# A Nanobody on a Thioesterase Domain, Residue by Residue

The target is a thioesterase domain-containing protein from Burkholderiaceae, and the sequence shown may be one domain of it.

Target sequence: MSEFIEFPVRSPFIDALGMRLVRAEDGVSEVVLTLEPQHLNAWGVAHGGLTMSMLDVALSMAARSAANQSGVVTVEMNTSFMQPGRGELRAHARVMHQSSTMAFCEGEIRDASGAFVAKAIGTFKHVRKLAVGRAIVEQQEQ

Starting nanobody (VHH): DVQLQASGGGSVQAGGSLRLSCVASQNMDLYPSVGWYRQVPGSQRERVALIIGGKINYAGSVEGRFTISRDNAKNSIYLQMNNLKPEDSAVYYCRANDWDSYWGQGTQVTVSS

Folding the sequences together gives this model.
Amino acid sequence: MSEFIEFPVRSPFIDALGMRLVRAEDGVSEVVLTLEPQHLNAWGVAHGGLTMSMLDVALSMAARSAANQSGVVTVEMNTSFMQPGRGELRAHARVMHQSSTMAFCEGEIRDASGAFVAKAIGTFKHVRKLAVGRAIVEQQEQ
Amino acid sequence: DVQLQASGGGSVQAGGSLRLSCVASQNMDLYPSVGWYRQVPGSQRERVALIIGGKINYAGSVEGRFTISRDNAKNSIYLQMNNLKPEDSAVYYCRANDWDSYWGQGTQVTVSS
């Protein structure tokens, strides 16, 4: 049996990076990524942008799960990179606090040995529709 | 690890009320998500009422009838259950969640018609 579940929304970016969702419920989430050559920086370890992307997805999924899967957009995220990422990376995230429209989240990435690769705090806004220029758009749910 | 102890279950007639209590071995403020779940034998646990990051969420089937509350001075959360129905019969579990989930042992609620 696969430990992975389908993401609640379709994102070509998530698909292209190969992220897998383990859980997203009740204000917590877990996301896994096994590093491939396209994920690496010039040092041969996880690119900082890749790890930030994992954290953004994990924190976003936690925020959605705390608000009946309401869509979210990232307002800000602060990331600390502690150790090089290698192999299988696992992100865990949780909602620390929320108001009617905002969710405040934290998360971390560890590798298979349990080494502390990175952590983030972030703020997310709940939206049903998003203004893009003068247009209003909706998320592609799945 | 936090230990949770649920109590307050019992048998009541339909339309009755019960109040569940869950006492934690340490400060409930340490856990961003706390709440109540229930389970009927042979079914998955279902969420009933949660406090996630300070915001309260109820299952649609209990909204308007159940009220969750927290008393941090007593390291406790409560579930006031009014206008109980036979379909509310279940074992009720409290949960505290940070990076991991911690569950109470459960307390039985039985509602007869």

Nothing described here has been made or tested: the structures are computed, and so is every effect on binding.

## The CDR3 and CDR1 loops

Counting residues sequentially along each chain, begin with the binder's D98, in CDR3. In the starting design, our first baseline, it makes only slight contact with the target's V28 and R94. The substitution is D98→E, which keeps the negative charge and lengthens the side chain. What should that do?

Result: the design is predicted to bind about as tightly as the baseline, which stays in place. E98 makes the same slight contacts with V28 and R94. Probably the preserved charge matters more here than the small change in length.

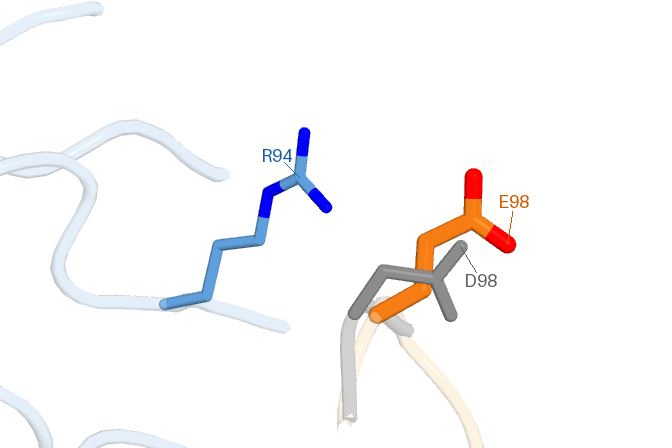
Close-up of D98→E, with the old side chain in gray, the new one in orange and the target's R94 in blue. The close-ups each come from a single predicted structure, whose polar contacts are dashed; the text goes by what most predictions agree on, which may be fewer bonds.

Now take two substitutions together, P32→I in CDR1 and N97→T in CDR3. In the baseline, the binder's P32 rests against the target's R94, while N97 lightly touches the target's R23, D26 and V28. Can bulkier, branched side chains serve at both places?

Result: this design is predicted to bind more weakly, so the baseline is kept. Neither I32 nor T97 has a placement reliable enough to read contacts from. The added bulk may fit poorly, but the pair was changed together and the blame cannot be divided.

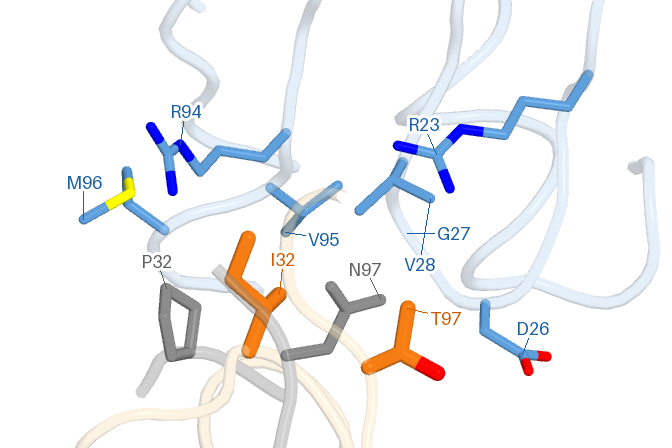
Close-up of P32→I and N97→T, with the target's R23, D26, G27, V28, R94, V95 and M96.

## CDR2, with CDR3 beside it

The binder's L50, in CDR2, lies against the target's D26. Suppose L50→I is combined with D98→E, the CDR3 substitution already seen alone. Leucine and isoleucine are equally greasy and differ only in where they branch. Does that difference count?

Result: the design is predicted to bind more weakly, and the baseline does not change. I50 still rests on D26, and E98 still grazes V28 and R94, so the contacts do not explain the drop. Since D98→E alone made little predicted difference, suspicion falls on L50→I, or on the two in combination.

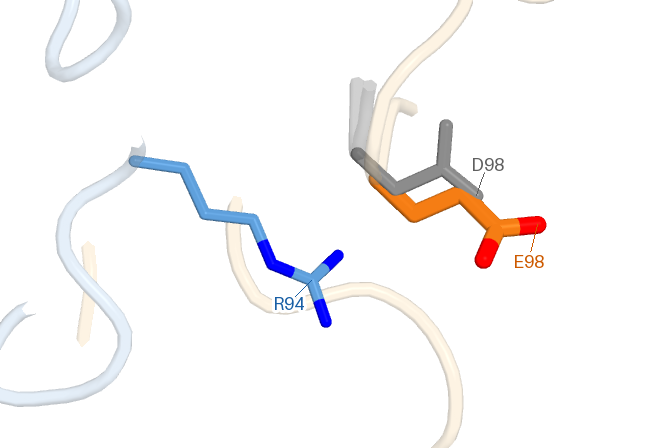
Close-up of D98→E from the design that also carries L50→I, with the target's R94.

Next come K55→I in CDR2 and W99→D in CDR3. The binder's K55 lies along the target's Q98, and its W99 covers the target's H92, A93 and R94. What happens when a positive charge becomes a greasy side chain and a large aromatic becomes a small acid?

Result: the design is predicted to bind much more weakly, and the baseline stands. Neither new residue is placed with confidence. A likely reason is that aspartate is too small to cover the surface tryptophan covered, although K55→I may share the blame.

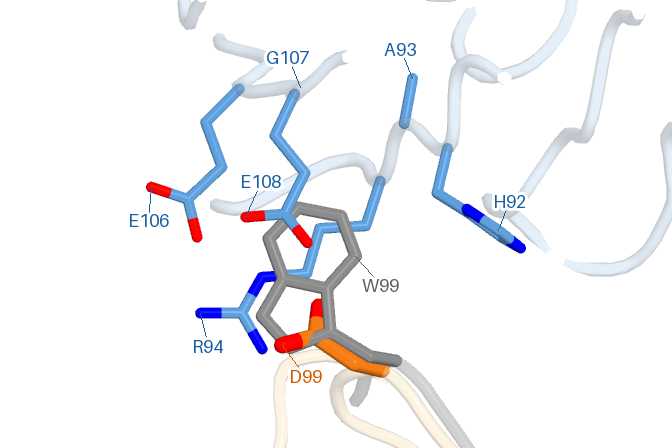
Close-up of W99→D, laid onto the earlier design's pose, with the target's H92, A93, R94, E106, G107 and E108.

## Position 32 and the middle of CDR2

Return to the binder's P32, against the target's R94, and change it alone: P32→A. The side chain shrinks but stays nonpolar. Is less surface here a cost or a relief?

Result: this design is predicted to bind more tightly and becomes the new baseline. A32 still rests on R94, and the backbone of the binder's L30 now forms a hydrogen bond to R94 as well. Perhaps the smaller side chain lets CDR1 sit closer.

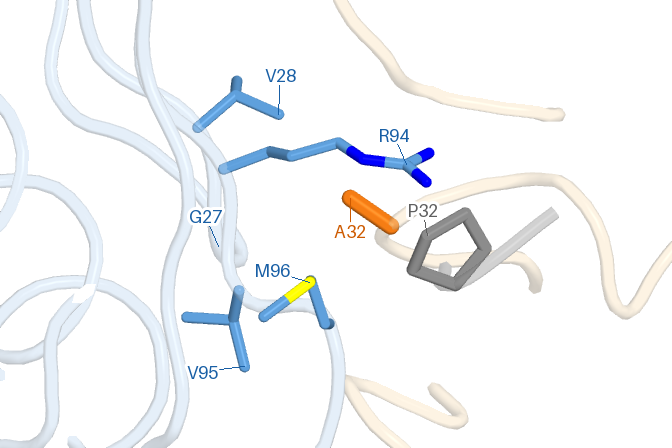
Close-up of P32→A, with the target's G27, V28, R94, V95 and M96.

With A32 in the baseline, look at the binder's G53 in CDR2. It has no side chain, and its backbone hydrogen-bonds with the backbone of the target's Q98. What would G53→L, a large greasy side chain, do at such a spot?

Result: the design is predicted to bind much more weakly, so the baseline is unchanged. L53 has no dependable position in the model. The likely reason is size: where backbones meet this closely, a bulky side chain may have no room.

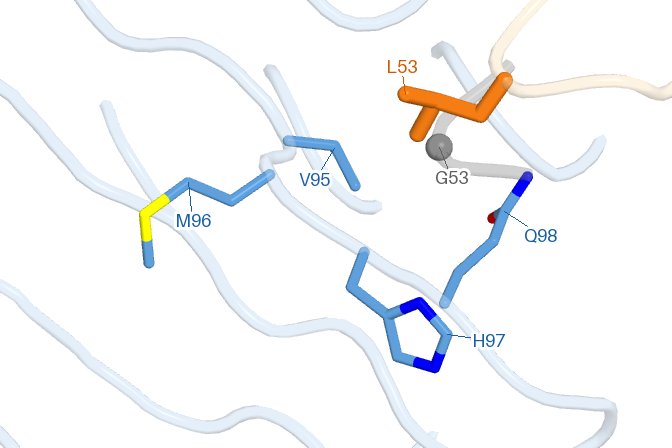
Close-up of G53→L, with the target's V95, M96, H97 and Q98.

Two positions along, the binder's K55 lies against the target's Q98. The substitution K55→R keeps the positive charge and offers a larger head group. Will more reach mean more grip?

Result: it is predicted to bind about as tightly as the baseline, which is retained. R55 spreads over the target's Q98, S99 and S100, yet the wider contact brings no clear predicted gain. Perhaps the positive charge common to both residues is what suits this spot.

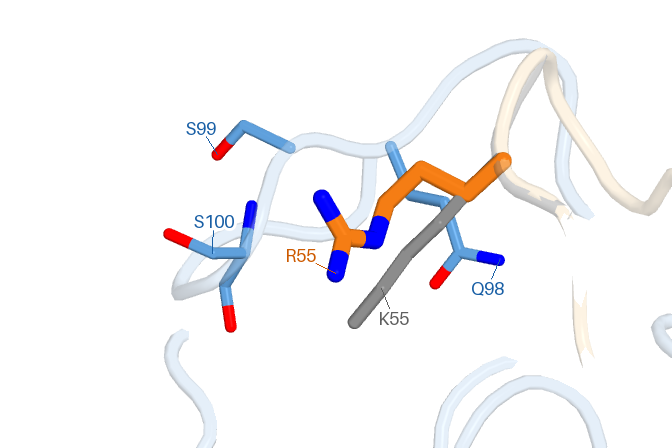
Close-up of K55→R, with the target's Q98, S99 and S100.

Back in CDR1, the binder's A32 rests on the target's R94, which is positively charged. A32→D places a negative charge beside it. Should opposite charges settle the matter?

Result: they do not, at least in the model: the design is predicted to bind much more weakly, and the baseline remains. D32 cannot be placed with confidence, and no salt bridge to R94 can be read from it. Possibly this position disfavors a polar side chain, even one with a suitable charge.

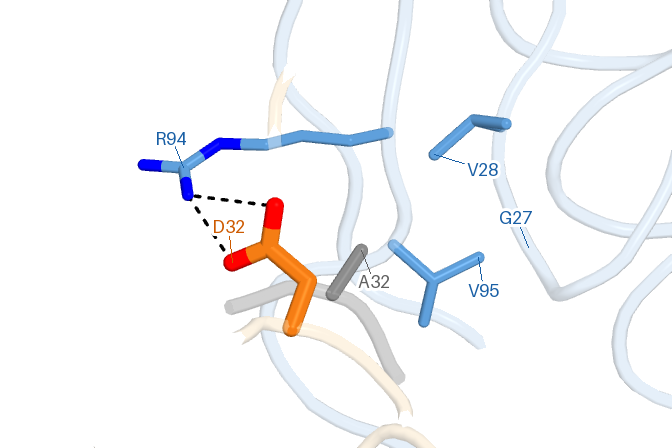
Close-up of A32→D, with the target's G27, V28, R94 and V95.

What if the side chain is polar but uncharged? A32→N tests that at the same place, where the binder's A32 still rests on the target's R94.

Result: again the design is predicted to bind much more weakly, and the baseline holds. N32 has no trustworthy placement either. Because asparagine carries no charge, charge alone is an unlikely explanation; polarity, extra size or both would fit the two results.

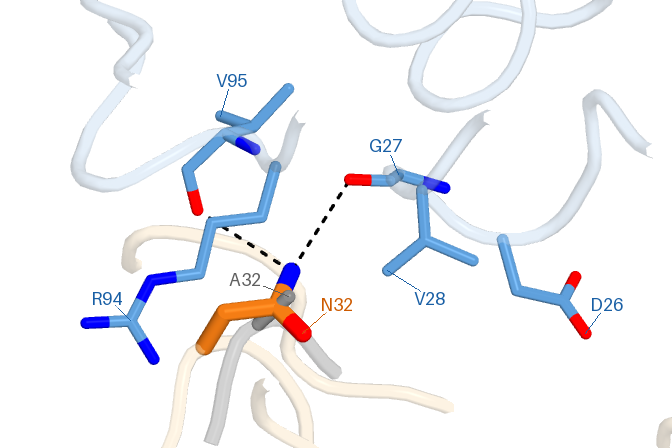
Close-up of A32→N, with the target's D26, G27, V28, R94 and V95.

## CDR3 from R95 to D100

The binder's D100 sits in CDR3 but has no steady contact with the target. Consider D100→P, which swaps a charged residue for a nonpolar one. Can a residue that touches nothing matter?

Result: the design is predicted to bind more tightly and becomes the new baseline. P100 touches nothing steadily either, so any benefit must be indirect. Nearby, the side chain of the binder's N97 gains a hydrogen bond to the backbone of the target's E25, while D98 no longer packs against R94 and W99 loses a backbone hydrogen bond to R23. With gains and losses mixed, the contacts do not settle the reason.

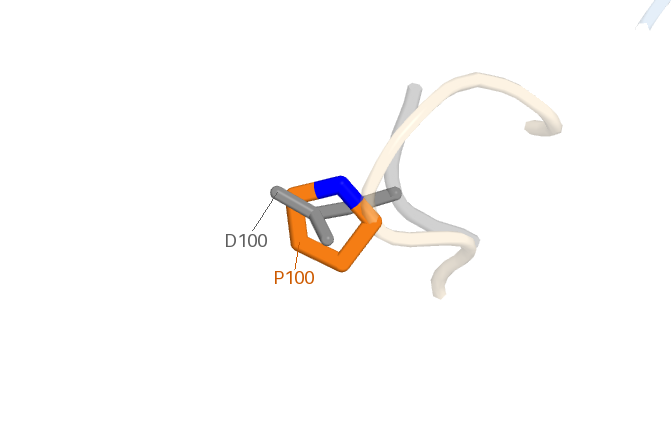
Close-up of D100→P, where no target residue is close enough to be drawn.

At the start of the same loop, the binder's R95 forms salt bridges with the target's E25 and D26, though it also lies near the target's R23, which has the same charge. R95→E reverses the sign. Which neighbors will dominate?

Result: this design is predicted to bind much more weakly, leaving the baseline as it was. E95 has no reliable placement. The probable reason is charge: a glutamate would face E25 and D26 with repulsion instead of attraction, and its possible attraction to R23 does not appear to compensate.

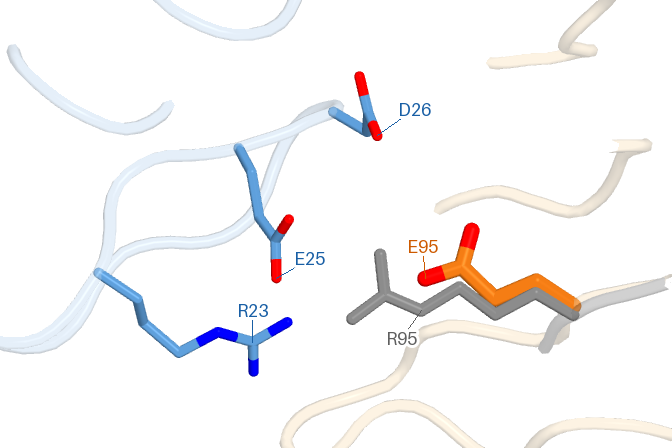
Close-up of R95→E, laid onto the earlier design's pose, with the target's R23, E25 and D26.

## CDR2 from L50 to G54

The binder's G54 has no steady contact with the target, though its neighbor G53 pairs backbone to backbone with the target's Q98. G54→N adds a small polar side chain. Does it find a partner?

Result: it finds one, but the design is predicted to bind only about as tightly as the baseline, which is kept. N54 packs against the target's H97, and its side chain hydrogen-bonds to the backbone of Q98. Meanwhile, G53 loses its own hydrogen bond with Q98. One polar contact may simply have replaced another.

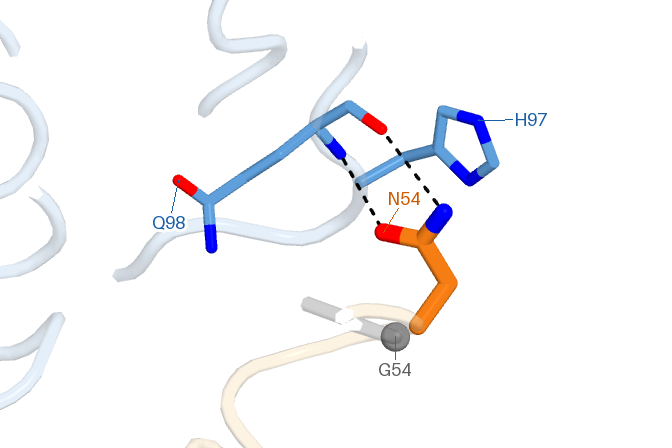
Close-up of G54→N, with the target's H97 and Q98.

Now the binder's L50 again, resting on the target's D26. L50→G removes the side chain altogether. How much was it contributing?

Result: a good deal, it seems, for the design is predicted to bind much more weakly and the baseline stays. G50 has no steady contact with the target. The binder's S101 gains a hydrogen bond with R23, but A32 no longer rests on R94. The likely reason is the lost bulk, which leaves D26 uncovered at this point.

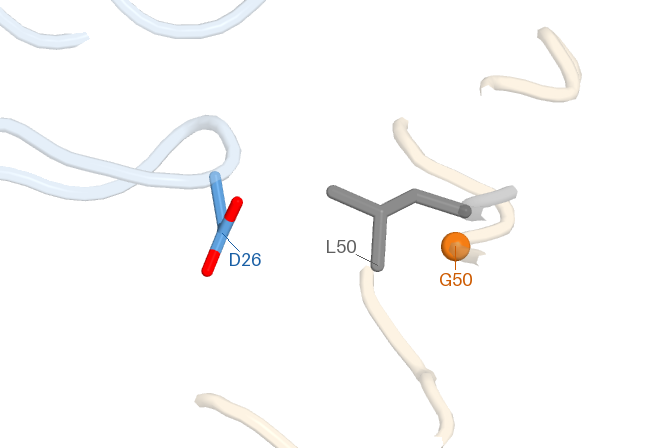
Close-up of L50→G, with the target's D26.

## CDR3 from D98 to S101

In the current baseline, the binder's D98 does more than it did at the start: it forms a salt bridge with the target's R94, and its backbone hydrogen-bonds to R23. D98→F trades the acid for a large aromatic. Is surface a fair exchange for charge?

Result: the design is predicted to bind more weakly, so the baseline persists. F98 packs against the target's D26. Around it, A32 shifts from R94 to M96, I52 reaches V95, and N97 hydrogen-bonds with R94, but S33 loses its hydrogen bond to the backbone of D26 and R47 loses packing there. The missing negative charge opposite R94 is a plausible cause.

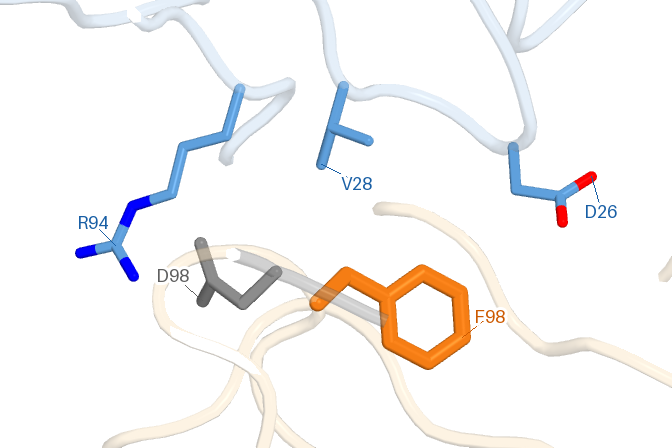
Close-up of D98→F, with the target's D26, V28 and R94.

Try D98→N together with S101→F. The first keeps a similar size but drops the charge on the residue that bridges to the target's R94; the second puts an aromatic where the binder's S101 only just meets the target's R23. Could the new ring make up for the lost charge?

Result: the design is predicted to bind much more weakly, and the baseline is untouched. F101 does pack on the target's R23 and V28, while N98 has no steady contact. Losing the salt bridge probably hurts, but S101→F was never tried alone, so its share is unknown.

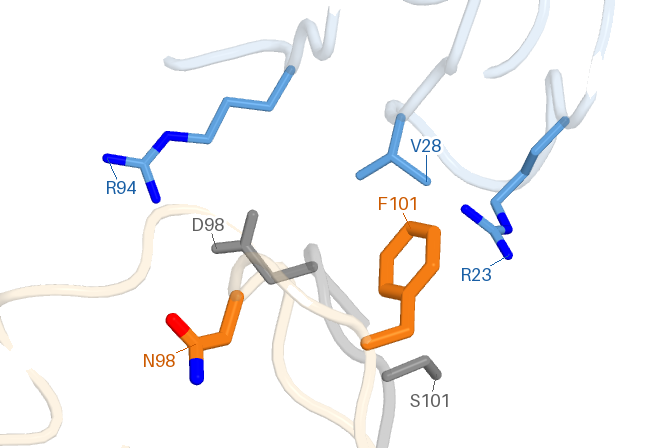
Close-up of D98→N and S101→F, with the target's R23, V28 and R94.

## The G53 and G54 pair

Finally, G53→A and G54→N are made together. In the baseline, the binder's G53 pairs through its backbone with the target's Q98, and G54 touches nothing steadily. What might a tiny nonpolar side chain add beside the asparagine?

Result: this design is predicted to bind more tightly and becomes the baseline. A53 packs against the target's V95 and M96, while N54 packs on H97 and Q98 and its side chain hydrogen-bonds to the backbone of Q98. G53's backbone pairing is gone. As G54→N alone made little predicted difference, the gain probably depends on A53, by itself or with N54; alanine may be small enough to fit while adding nonpolar contact.

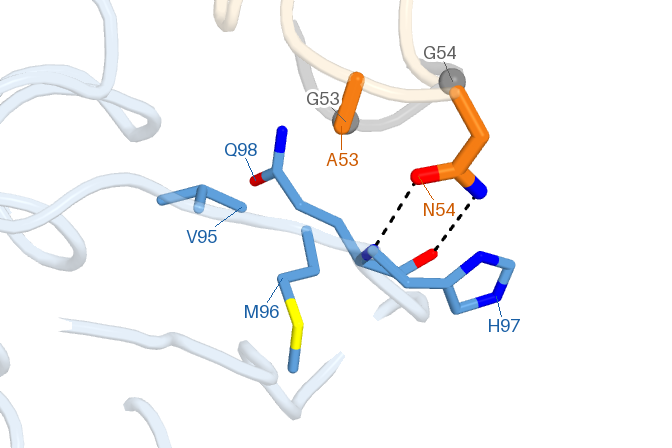
Close-up of G53→A and G54→N, with the target's V95, M96, H97 and Q98.

## The complete binder

That last design is the overall best. It carries P32→A, D100→P, G53→A and G54→N, and is predicted to bind much more tightly than the starting nanobody. Its modelled interface is a confident one, which is still not evidence of real binding.

Final design: DVQLQASGGGSVQAGGSLRLSCVASQNMDLYASVGWYRQVPGSQRERVALIIANKINYAGSVEGRFTISRDNAKNSIYLQMNNLKPEDSAVYYCRANDWPSYWGQGTQVTVSS

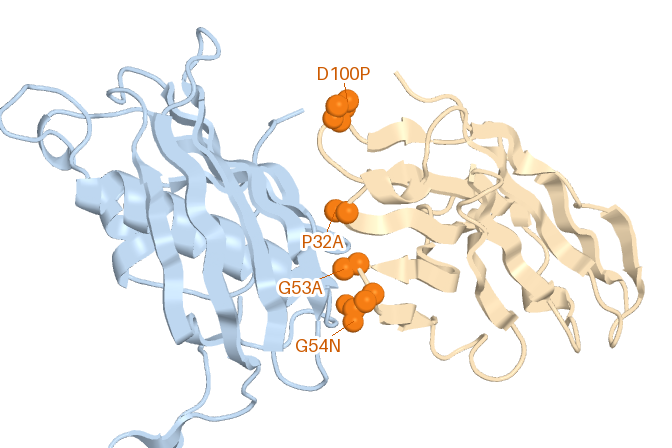
The whole final complex, target in pale blue and binder in pale orange, with the side chains that differ from the start as orange spheres.

## What this target wants from a binder

The predictions favor charge matched to charge. Around the target's E25 and D26, they favor a positive residue at the binder's position 95; opposite the target's R94, an acid at 98, where aspartate and glutamate looked interchangeable in the starting design. Reversing the first, or replacing the second with phenylalanine, is best avoided.

Elsewhere, size and polarity seem to decide. Position 32 favors small, nonpolar alanine over proline, and aspartate or asparagine there looks costly. Position 50 favors leucine over D26; glycine is too little, and isoleucine is doubtful, having been tried only alongside another substitution. Position 53 appears to tolerate alanine but not leucine, and asparagine at 54 is acceptable, perhaps helpful beside A53. Lysine or arginine suits 55.

Some lessons stay open. W99 covers much of the strand around H92, A93 and R94, and keeping a large aromatic there seems prudent, but it was changed only together with K55. N97 was likewise changed only with P32. Proline at 100 is favored for reasons the contacts do not show. Y37, R47, I52 and N57 also touch the target in the final model, but none was varied, so their importance is only inferred.